A nanobody against a dodecin domain-containing protein

The target is a dodecin domain-containing protein from the Terrabacteria group, and the binder is a 119-residue nanobody. Residues are numbered sequentially along each chain shown.

Target sequence: MPARRRPSAPGAVVRLLDAAGSSPEGWEAAVIDAVRSSRKDVRAPIGVEISRQWADLDAGRVAMYRVAVRIAYRQELKAPSRRSS

Starting binder sequence: QVQLVESGGGLVQAGGSLRLSCAASGSVTRVYGMGWYRQAPGKQRELVAAITNSGSTYYADSVKGRFTISRDNAKNTVYLQMNSLKPGDTAVYYCNLASFRGGEFLDYWGQGTQVTVSS

The starting design sits across the target's strands and reaches a neighbouring helix. In CDR1, Tyr32 covers target Ala20, Gly21, Ser22 and Arg66. In CDR2, Asn53 and Ser54 meet the helix at target Ser37 and Asp33, while Tyr58 rests on target Asp58 and Ala63. In CDR3, Phe100 and Phe105 lie over the strands, with Glu104 and Asp107 paired to target Arg52 and Arg66. Models generated these complexes, and the binding effects are predictions scored from the modelled interfaces, not measurements. Whether any of these designs binds in reality is unknown.

1. The first design carries Tyr32Arg and Asn53Thr. In the reference, Tyr32 packs against target Ala20, Gly21, Ser22 and Arg66 and hydrogen-bonds to Ser22 and Arg66; Asn53 hydrogen-bonds to target Ser37. Against the reference, the pair is predicted to leave a far poorer binder, so the reference stands. The model settles on no reliable placement for either new residue. Arg32 would bring positive charge towards target Arg66, a likely source of repulsion.

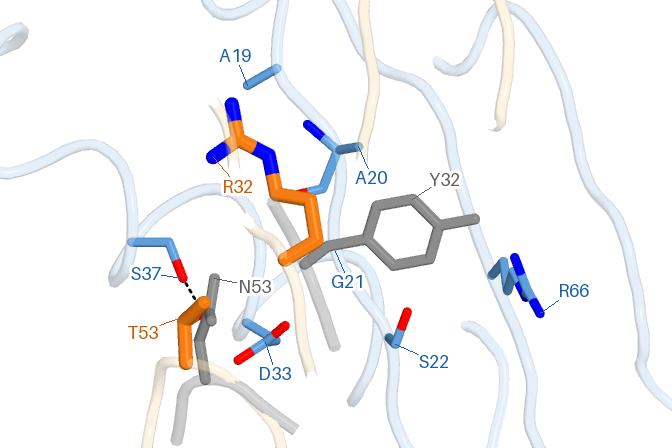
Tyr32Arg and Asn53Thr near target Ala20, Ser22, Asp33, Ser37 and Arg66, with the old side chains gray, the new ones orange and the target's residues blue. In every panel, a dashed line is a polar contact in that particular model; the discussion ignores those that don't recur across predictions.

2. Glu104Gln and Asp107Thr come next. Glu104 forms a salt bridge with target Arg52, and Asp107 forms one with target Arg66. Scored against the reference, this design's predicted binding is judged worse, and the reference is kept. Again the new contacts cannot be read with confidence. Gln104 lacks the negative charge that faced Arg52, which may contribute, but the two mutations cannot be separated.

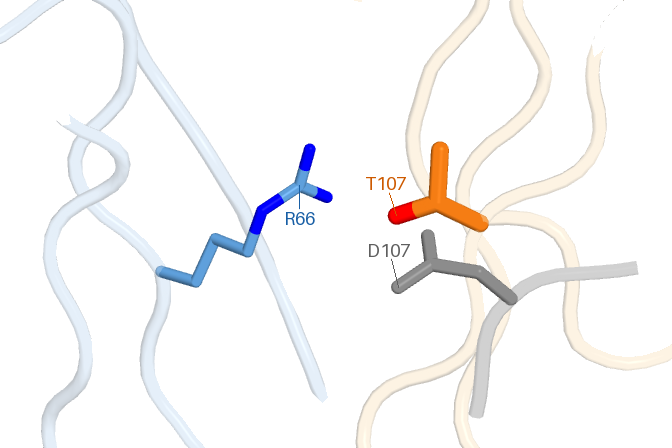
Asp107Thr beside target Arg66.

3. This design combines Asn53Ala and Asp107Asn, replacing the hydrogen bond to target Ser37 and the salt bridge to target Arg66. Predicted call: binding strongly enhanced. Both mutations carry forward in the new reference. Ala53 now makes a backbone hydrogen bond to target Asp33, while Asn107 only grazes Arg66. Nearby, Tyr58 gains a hydrogen bond to target Ser23 and contact with Glu25, though Arg30 lets go of Asp18 and Ala19. The smaller Ala53 may let CDR2 settle closer to the helix.

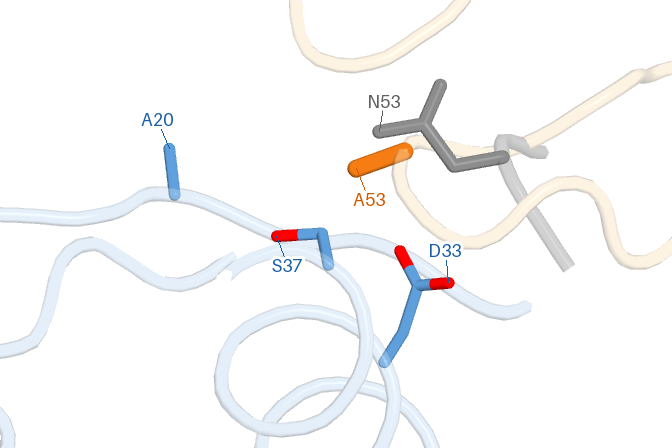
Asn53Ala near target Ala20, Asp33 and Ser37.

4. Four mutations arrive together: Tyr32Thr, Ala53Pro, Asn96Ser and Phe105Trp. Tyr32 covers target Ala20 to Ser22 and bonds to Arg66, Ala53 holds Asp33 through its backbone, Asn96 grazes Arg66, and Phe105 packs across target Arg52, Gln53, Trp54, Arg66, Val67 and Ala68. With this set, interaction with the target is predicted to be strongly disfavoured; the reference is unchanged. None of the new residues has a dependable modelled position. Proline's rigidity may disturb the CDR2 loop, though the blame cannot be divided.

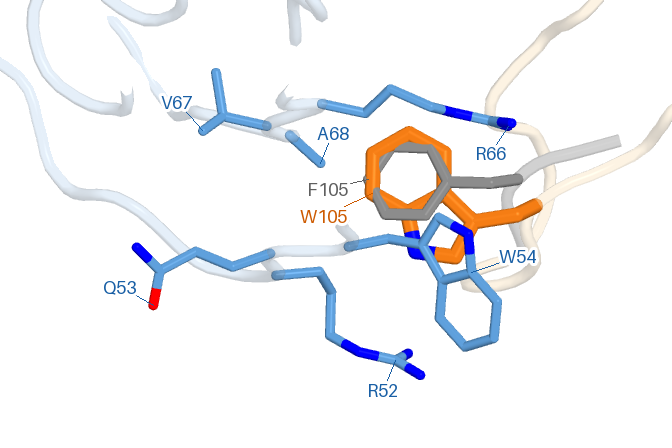
Phe105Trp near target Arg52, Gln53, Trp54, Arg66, Val67 and Ala68.

5. The mutations here are Tyr32Trp and Thr52Val. Tyr32 has the contacts just described, and Thr52 hydrogen-bonds to and packs against target Asp33. Scoring places this design below the reference in predicted binding, and neither mutation is kept. Trp32 touches only target Ala20, while Val52 packs on Ser22 and Asp33. Asn107 gains a hydrogen bond to target Asp56, but Tyr58 loses its bond to Ser23 and Phe105 its contact with Ala68. Trp32 may simply be too bulky for its site.

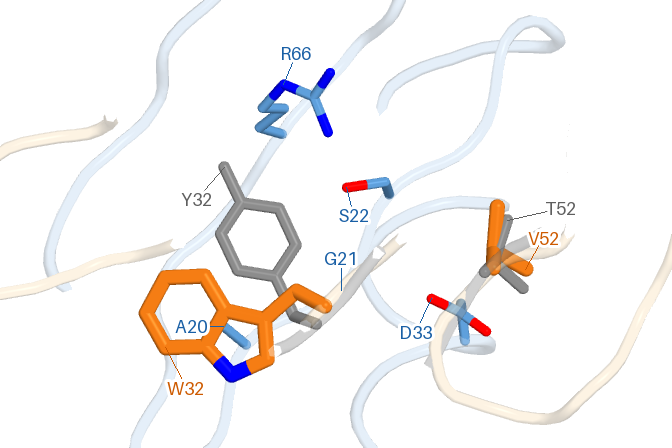
Tyr32Trp and Thr52Val near target Ala20, Gly21, Ser22, Asp33 and Arg66.

6. Thr52Val returns, now with Ser56Lys. Thr52 again starts with its hydrogen bond to target Asp33; Ser56 has no steady contact. Against the reference, the pair is predicted to leave a better binder, and both mutations carry forward. Val52 packs on target Ser22 and Asp33, Lys56 lightly touches Glu25, and Ser54 no longer packs against Asp33. Lysine's positive charge near Glu25 is a plausible help, although the comparison does not isolate it.

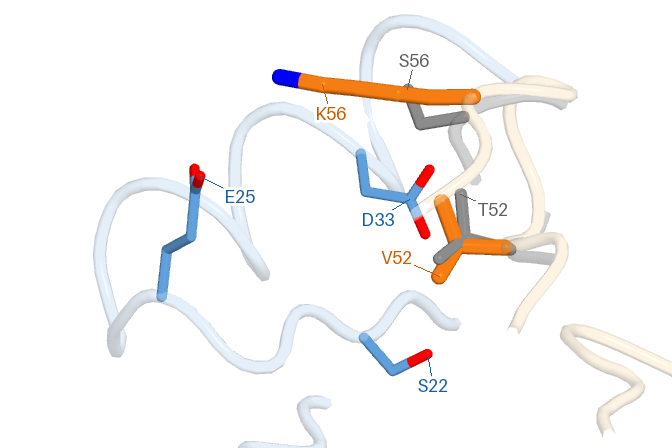
Thr52Val and Ser56Lys near target Ser22, Glu25 and Asp33.

7. Tyr58His and Phe100Pro are tried together. Tyr58 hydrogen-bonds to target Ser23 and packs on Pro24 and Glu25; Phe100 packs on Ala20, Arg52 and Ala68. Scored against the reference, the design's predicted binding is judged far worse, and neither mutation is retained. His58 keeps Pro24 and Glu25 but loses Ser23, and Pro100 retains only Ala20. Tyr32 also loses its hydrogen bond to Arg66. Proline lacks the broad aromatic surface of Phe100, a likely part of the loss.

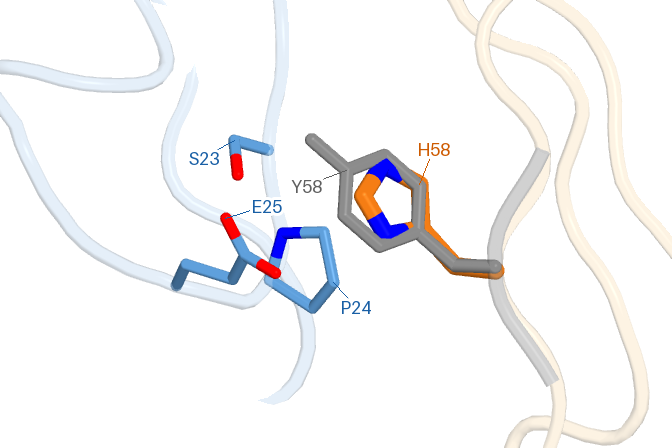
Tyr58His near target Ser23, Pro24 and Glu25.

8. This design has Ala53Asn, Asn96Tyr, Ala98Gln and Gly103Lys. Ala53 and Gly103 make backbone hydrogen bonds to target Asp33 and Arg52 respectively, while Asn96 and Ala98 graze Arg66. Predicted call: binding strongly reduced, with the reference retained. Both backbone bonds survive. Asn53 adds side-chain bonds to target Ser37 and the backbone of Ala20, Gln98 bonds to Ser22, and Tyr96 grazes Met64. Lys103, however, sits near target Arg70, where like charges may repel.

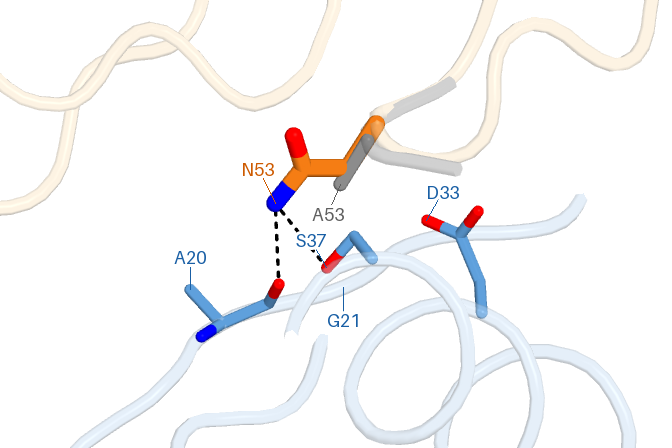
Ala53Asn near target Ala20, Gly21, Asp33 and Ser37.

9. Ala53Asn reappears with Ser54Gln, Tyr58Leu and Phe105Trp. Ser54 bonds to target Asp33 through both backbone and side chain and packs on Arg36; the other three have the reference contacts already given. With these mutations, interaction with the target is predicted to be disfavoured, and none is kept. Asn53 again reaches Ala20's backbone, Gln54 loses the side-chain bond to Asp33, and Trp105 loses Ala68. Leu58 shifts to target Ala63 and Met64. Losing the aromatic ring at 58 may weaken the hold on Pro24 and Glu25.

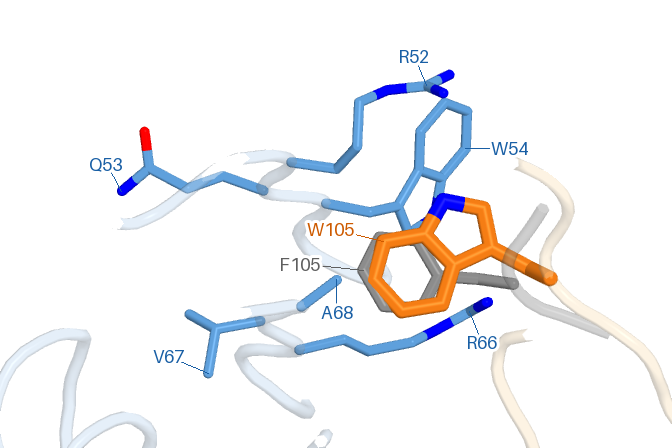
Phe105Trp near target Arg52, Gln53, Trp54, Arg66, Val67 and Ala68.

10. Tyr58Ala and Phe105Gly trim two aromatic residues, one resting on target Pro24 and Glu25, the other spanning Arg52 to Trp54 and Arg66 to Ala68. Scoring places the design far below the reference in predicted binding, so the reference remains. Ala58 keeps only Pro24, and Gly105 has no steady contact. Arg30 gains a bond to Asp18's backbone, but Gly103 loses its backbone bond to Arg52. The lost aromatic surface is the likeliest reason.

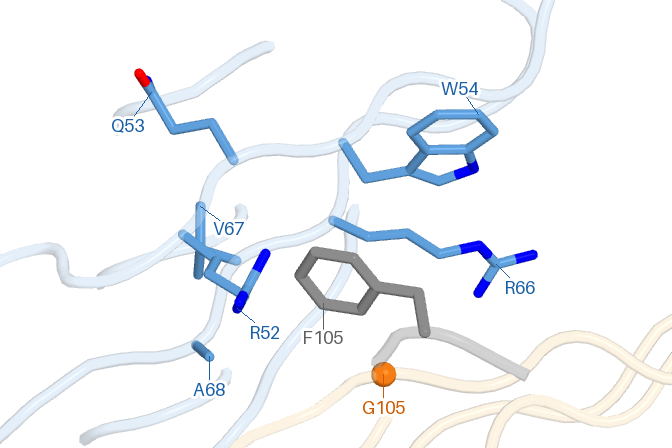
Phe105Gly near target Arg52, Gln53, Trp54, Arg66, Val67 and Ala68.

11. Gly103Thr and Phe105Arg alter neighbouring parts of CDR3. Gly103 holds target Arg52 through its backbone, and Phe105 has its broad strand contact. Against the reference, the pair is predicted to leave a far poorer binder; neither mutation is kept. Thr103 preserves the backbone bond, but Arg105 packs only on target Trp54, and Tyr32 loses its bond to Arg66. A positive charge at 105 probably sits badly among the target's arginines.

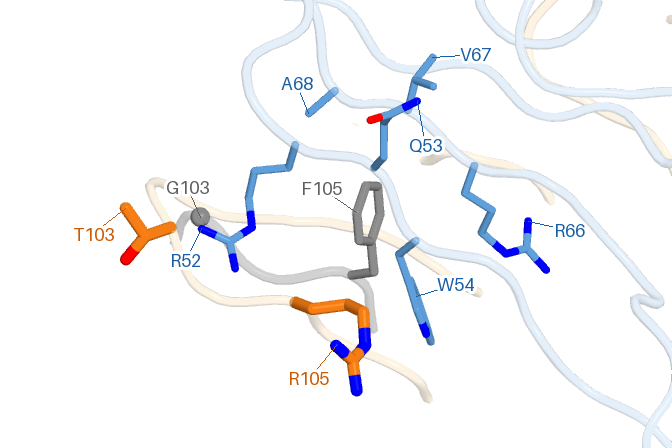
Phe105Arg and Gly103Thr near target Arg52, Gln53, Trp54, Arg66, Val67 and Ala68.

12. Ser54Leu and Phe100Leu put leucine at two contact positions. Ser54 bonds to target Asp33 and packs on Arg36; Phe100 covers Ala20, Arg52 and Ala68. Scored against the reference, the design's predicted binding is judged far worse, and the reference stands. Leu54 keeps the backbone bond and packs on Asp33, Arg36 and Ser37, while Leu100 moves to Asp18, Ala19 and Ala20. Leu54's nonpolar side chain cannot replace serine's hydrogen bond to Asp33, a plausible cost.

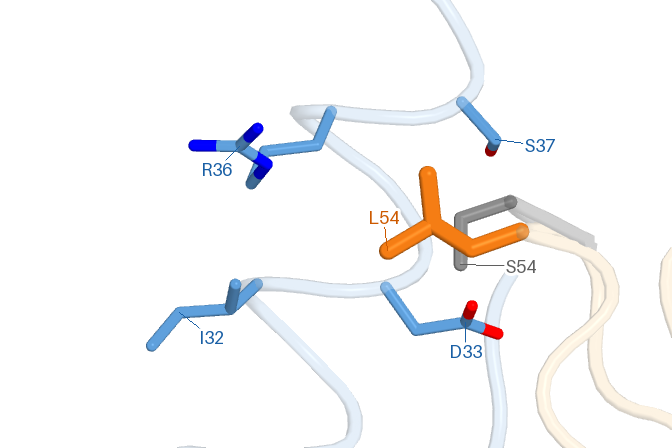
Ser54Leu near target Ile32, Asp33, Arg36 and Ser37.

13. Tyr32Val, Gly33Ser, Tyr58Trp and Phe100Tyr are combined. Tyr32 covers target Ala20 to Ser22 and bonds to Arg66, Gly33 has no steady contact, and Tyr58 and Phe100 hold the positions described above. Predicted call: binding enhanced. All four mutations enter the new reference. Val32 packs on Ala20 and makes a backbone bond to Ser22, Ser33 bonds to Arg66, Trp58 keeps Pro24 and Glu25, and Tyr100 keeps Ala20 and Ala68. Asn107 now bonds to target Asp56. Polar Ser33 may make up for the Arg66 bond lost with Tyr32.

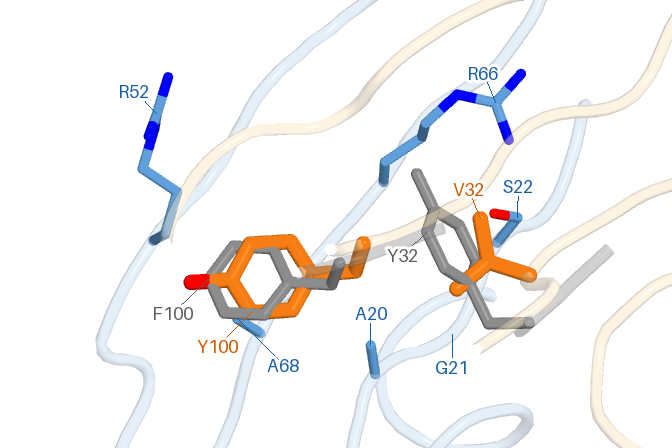
Tyr32Val and Phe100Tyr near target Ala20, Gly21, Ser22, Arg52, Arg66 and Ala68.

14. Tyr100Gly and Phe105Lys change the two main aromatic residues of CDR3. Tyr100 packs on target Ala20 and Ala68; Phe105 now packs on Trp54, Arg66, Val67 and Ala68. With both mutations, interaction with the target is predicted to be strongly disfavoured, and the reference is kept. Gly100 makes only glancing contact, and Lys105 has no steady partner. Small gains by Arg30, Val32 and Ala98 accompany this. The missing aromatic surface is the simplest explanation.

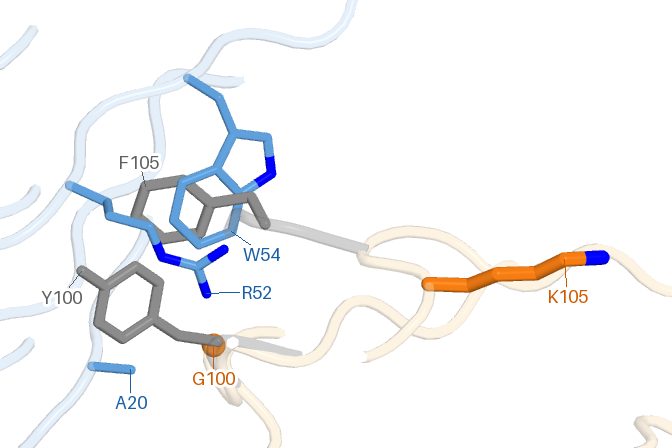
Phe105Lys and Tyr100Gly near target Ala20, Arg52 and Trp54, with the old binder laid onto the new pose.

15. Ser54Asp, Gly103His, Phe105Tyr and Asn107Lys come as a set. Ser54 bonds to target Asp33, Gly103's backbone to Arg52, and Asn107 to Asp56; Phe105 packs as before. Scoring places this design below the reference in predicted binding, and none of the set is kept. Asp54 adds a salt bridge to target Arg39, Lys107 adds one to Asp56, and Tyr105 bonds to the backbone of Val67 and Ala68. Val32 loses its backbone bond to Ser22. Asp54's negative charge beside Asp33 may offset some of these gains.

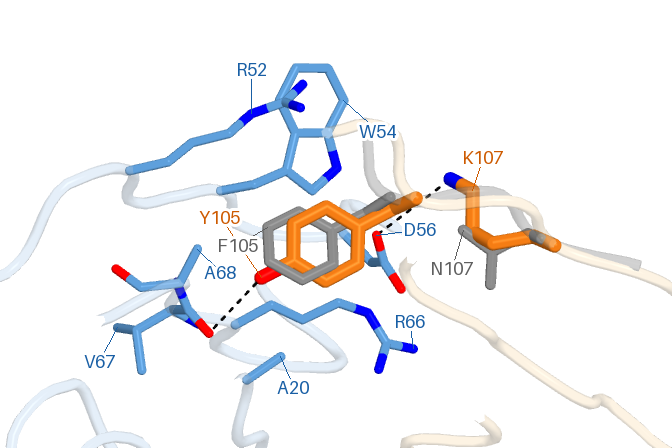
Phe105Tyr and Asn107Lys near target Ala20, Arg52, Trp54, Asp56, Arg66, Val67 and Ala68.

16. Val32Gly and Ser33Leu return to CDR1. Val32 packs on target Ala20 and bonds to Ser22 through its backbone; Ser33 bonds to Arg66. Against the reference, the pair is predicted to leave a far poorer binder, and the reference stands. Gly32 has no steady contact, and Leu33 packs on Ser22 and Met64 instead. The backbones of Ser99 and Leu106 pick up Arg66, but Asn107 loses Asp56. Leucine's inability to replace serine's polar contact is a likely factor.

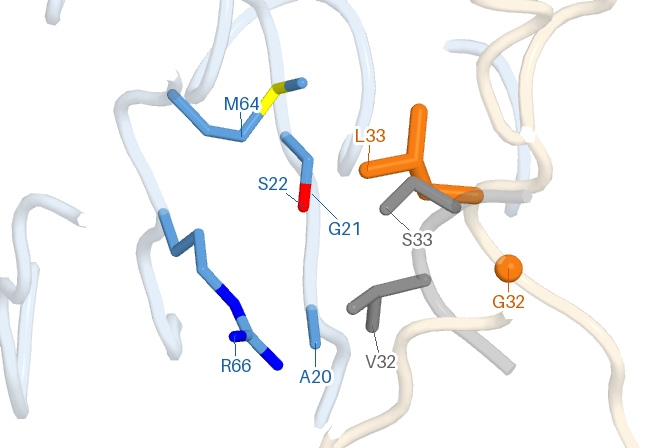
Val32Gly and Ser33Leu near target Ala20, Gly21, Ser22, Met64 and Arg66.

17. Ala53Pro and Ser54Asp change adjacent CDR2 residues. Both reference residues make backbone bonds to target Asp33, and Ser54 adds a side-chain bond and packs on Arg36 and Ser37. Scored against the reference, the design's predicted binding is judged far worse, and neither mutation is retained. Pro53 merely brushes Asp33 and Ser37, and Asp54 touches only Arg36. All the hydrogen bonds to Asp33 are gone; repulsion between two aspartates may contribute.

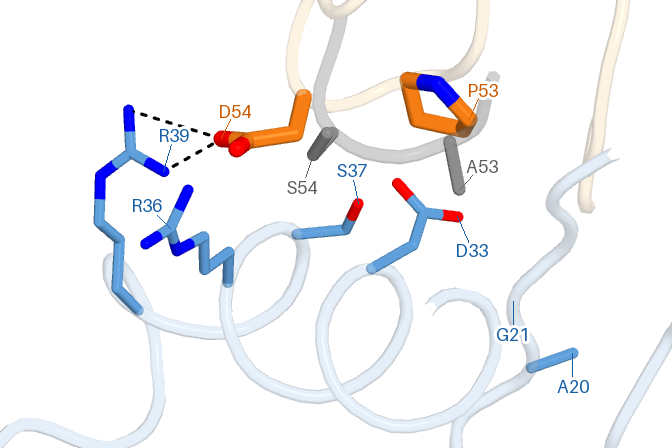
Ser54Asp and Ala53Pro near target Ala20, Gly21, Asp33, Arg36, Ser37 and Arg39.

18. Ser54Arg and Asn107Tyr change the bonds to target Asp33 and Asp56. Predicted call: binding strongly reduced, with the reference unchanged. Arg54 keeps its backbone bond to Asp33 but lies close to target Arg36. Tyr107 bonds to Trp54, Asp56 and Arg66, yet Arg45 loses its salt bridge with Asp58 and Phe105 its contact with Ala68. Like charges at Arg54 and Arg36 offer a plausible reason.

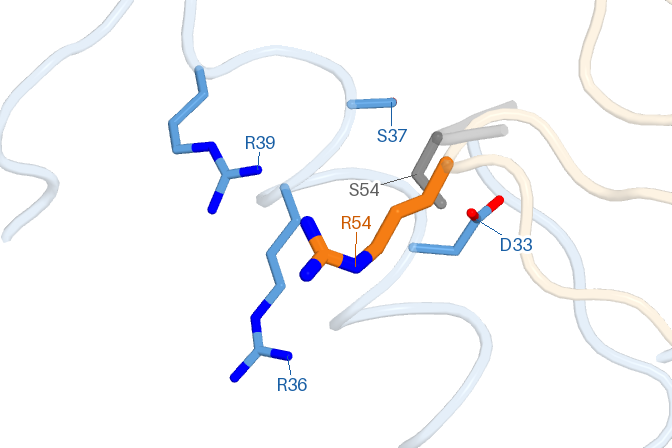
Ser54Arg near target Asp33, Arg36, Ser37 and Arg39.

The overall best is the design from paragraph 13, predicted to bind far better than the start. It carries Tyr32Val, Gly33Ser, Thr52Val, Asn53Ala, Ser56Lys, Tyr58Trp, Phe100Tyr and Asp107Asn.

Final binder sequence: QVQLVESGGGLVQAGGSLRLSCAASGSVTRVVSMGWYRQAPGKQRELVAAIVASGKTWYADSVKGRFTISRDNAKNTVYLQMNSLKPGDTAVYYCNLASYRGGEFLNYWGQGTQVTVSS

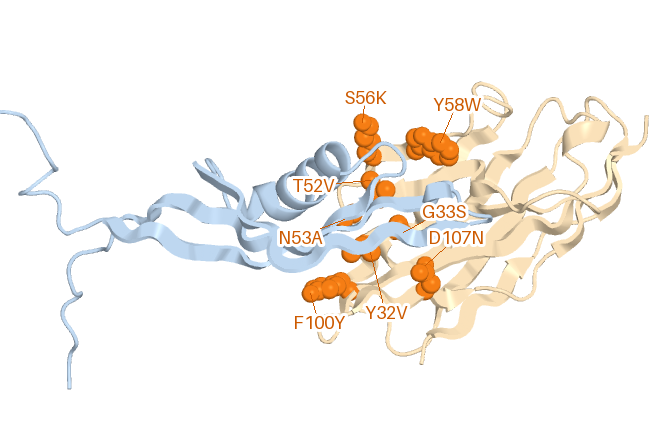
The whole final complex, with the target pale blue, the binder pale orange and the side chains that differ from the start shown as orange spheres.

What this target wants from a binder

The predictions favor aromatic side chains at binder positions 100 and 105, over the strands around target Ala20, Trp54 and Ala68. Phe or Tyr serves at 100, and Phe105 is never displaced; small or positively charged replacements at 105 appear only in much poorer designs. An aromatic residue at 58, Tyr or Trp, suits target Pro24 and Glu25, with Lys56 nearby as a possible charge partner for Glu25.

Facing the helix, the predictions favor small residues: Ala53 and Ser54, both bonded to target Asp33. Proline at 53 and larger or charged residues at 54 are best avoided. In CDR1, compact Val32 with polar Ser33 suits Ala20, Ser22 and Arg66. Asn107 fits beside Asp56, and extra bonds or charge pairs there do not rescue the designs that have them.

Extra positive charge near target Arg36, Arg66 or Arg70 looks risky, and new contacts alone do not guarantee a better prediction. Since every design changes at least two residues, these are patterns across combinations, not proven effects of single mutations.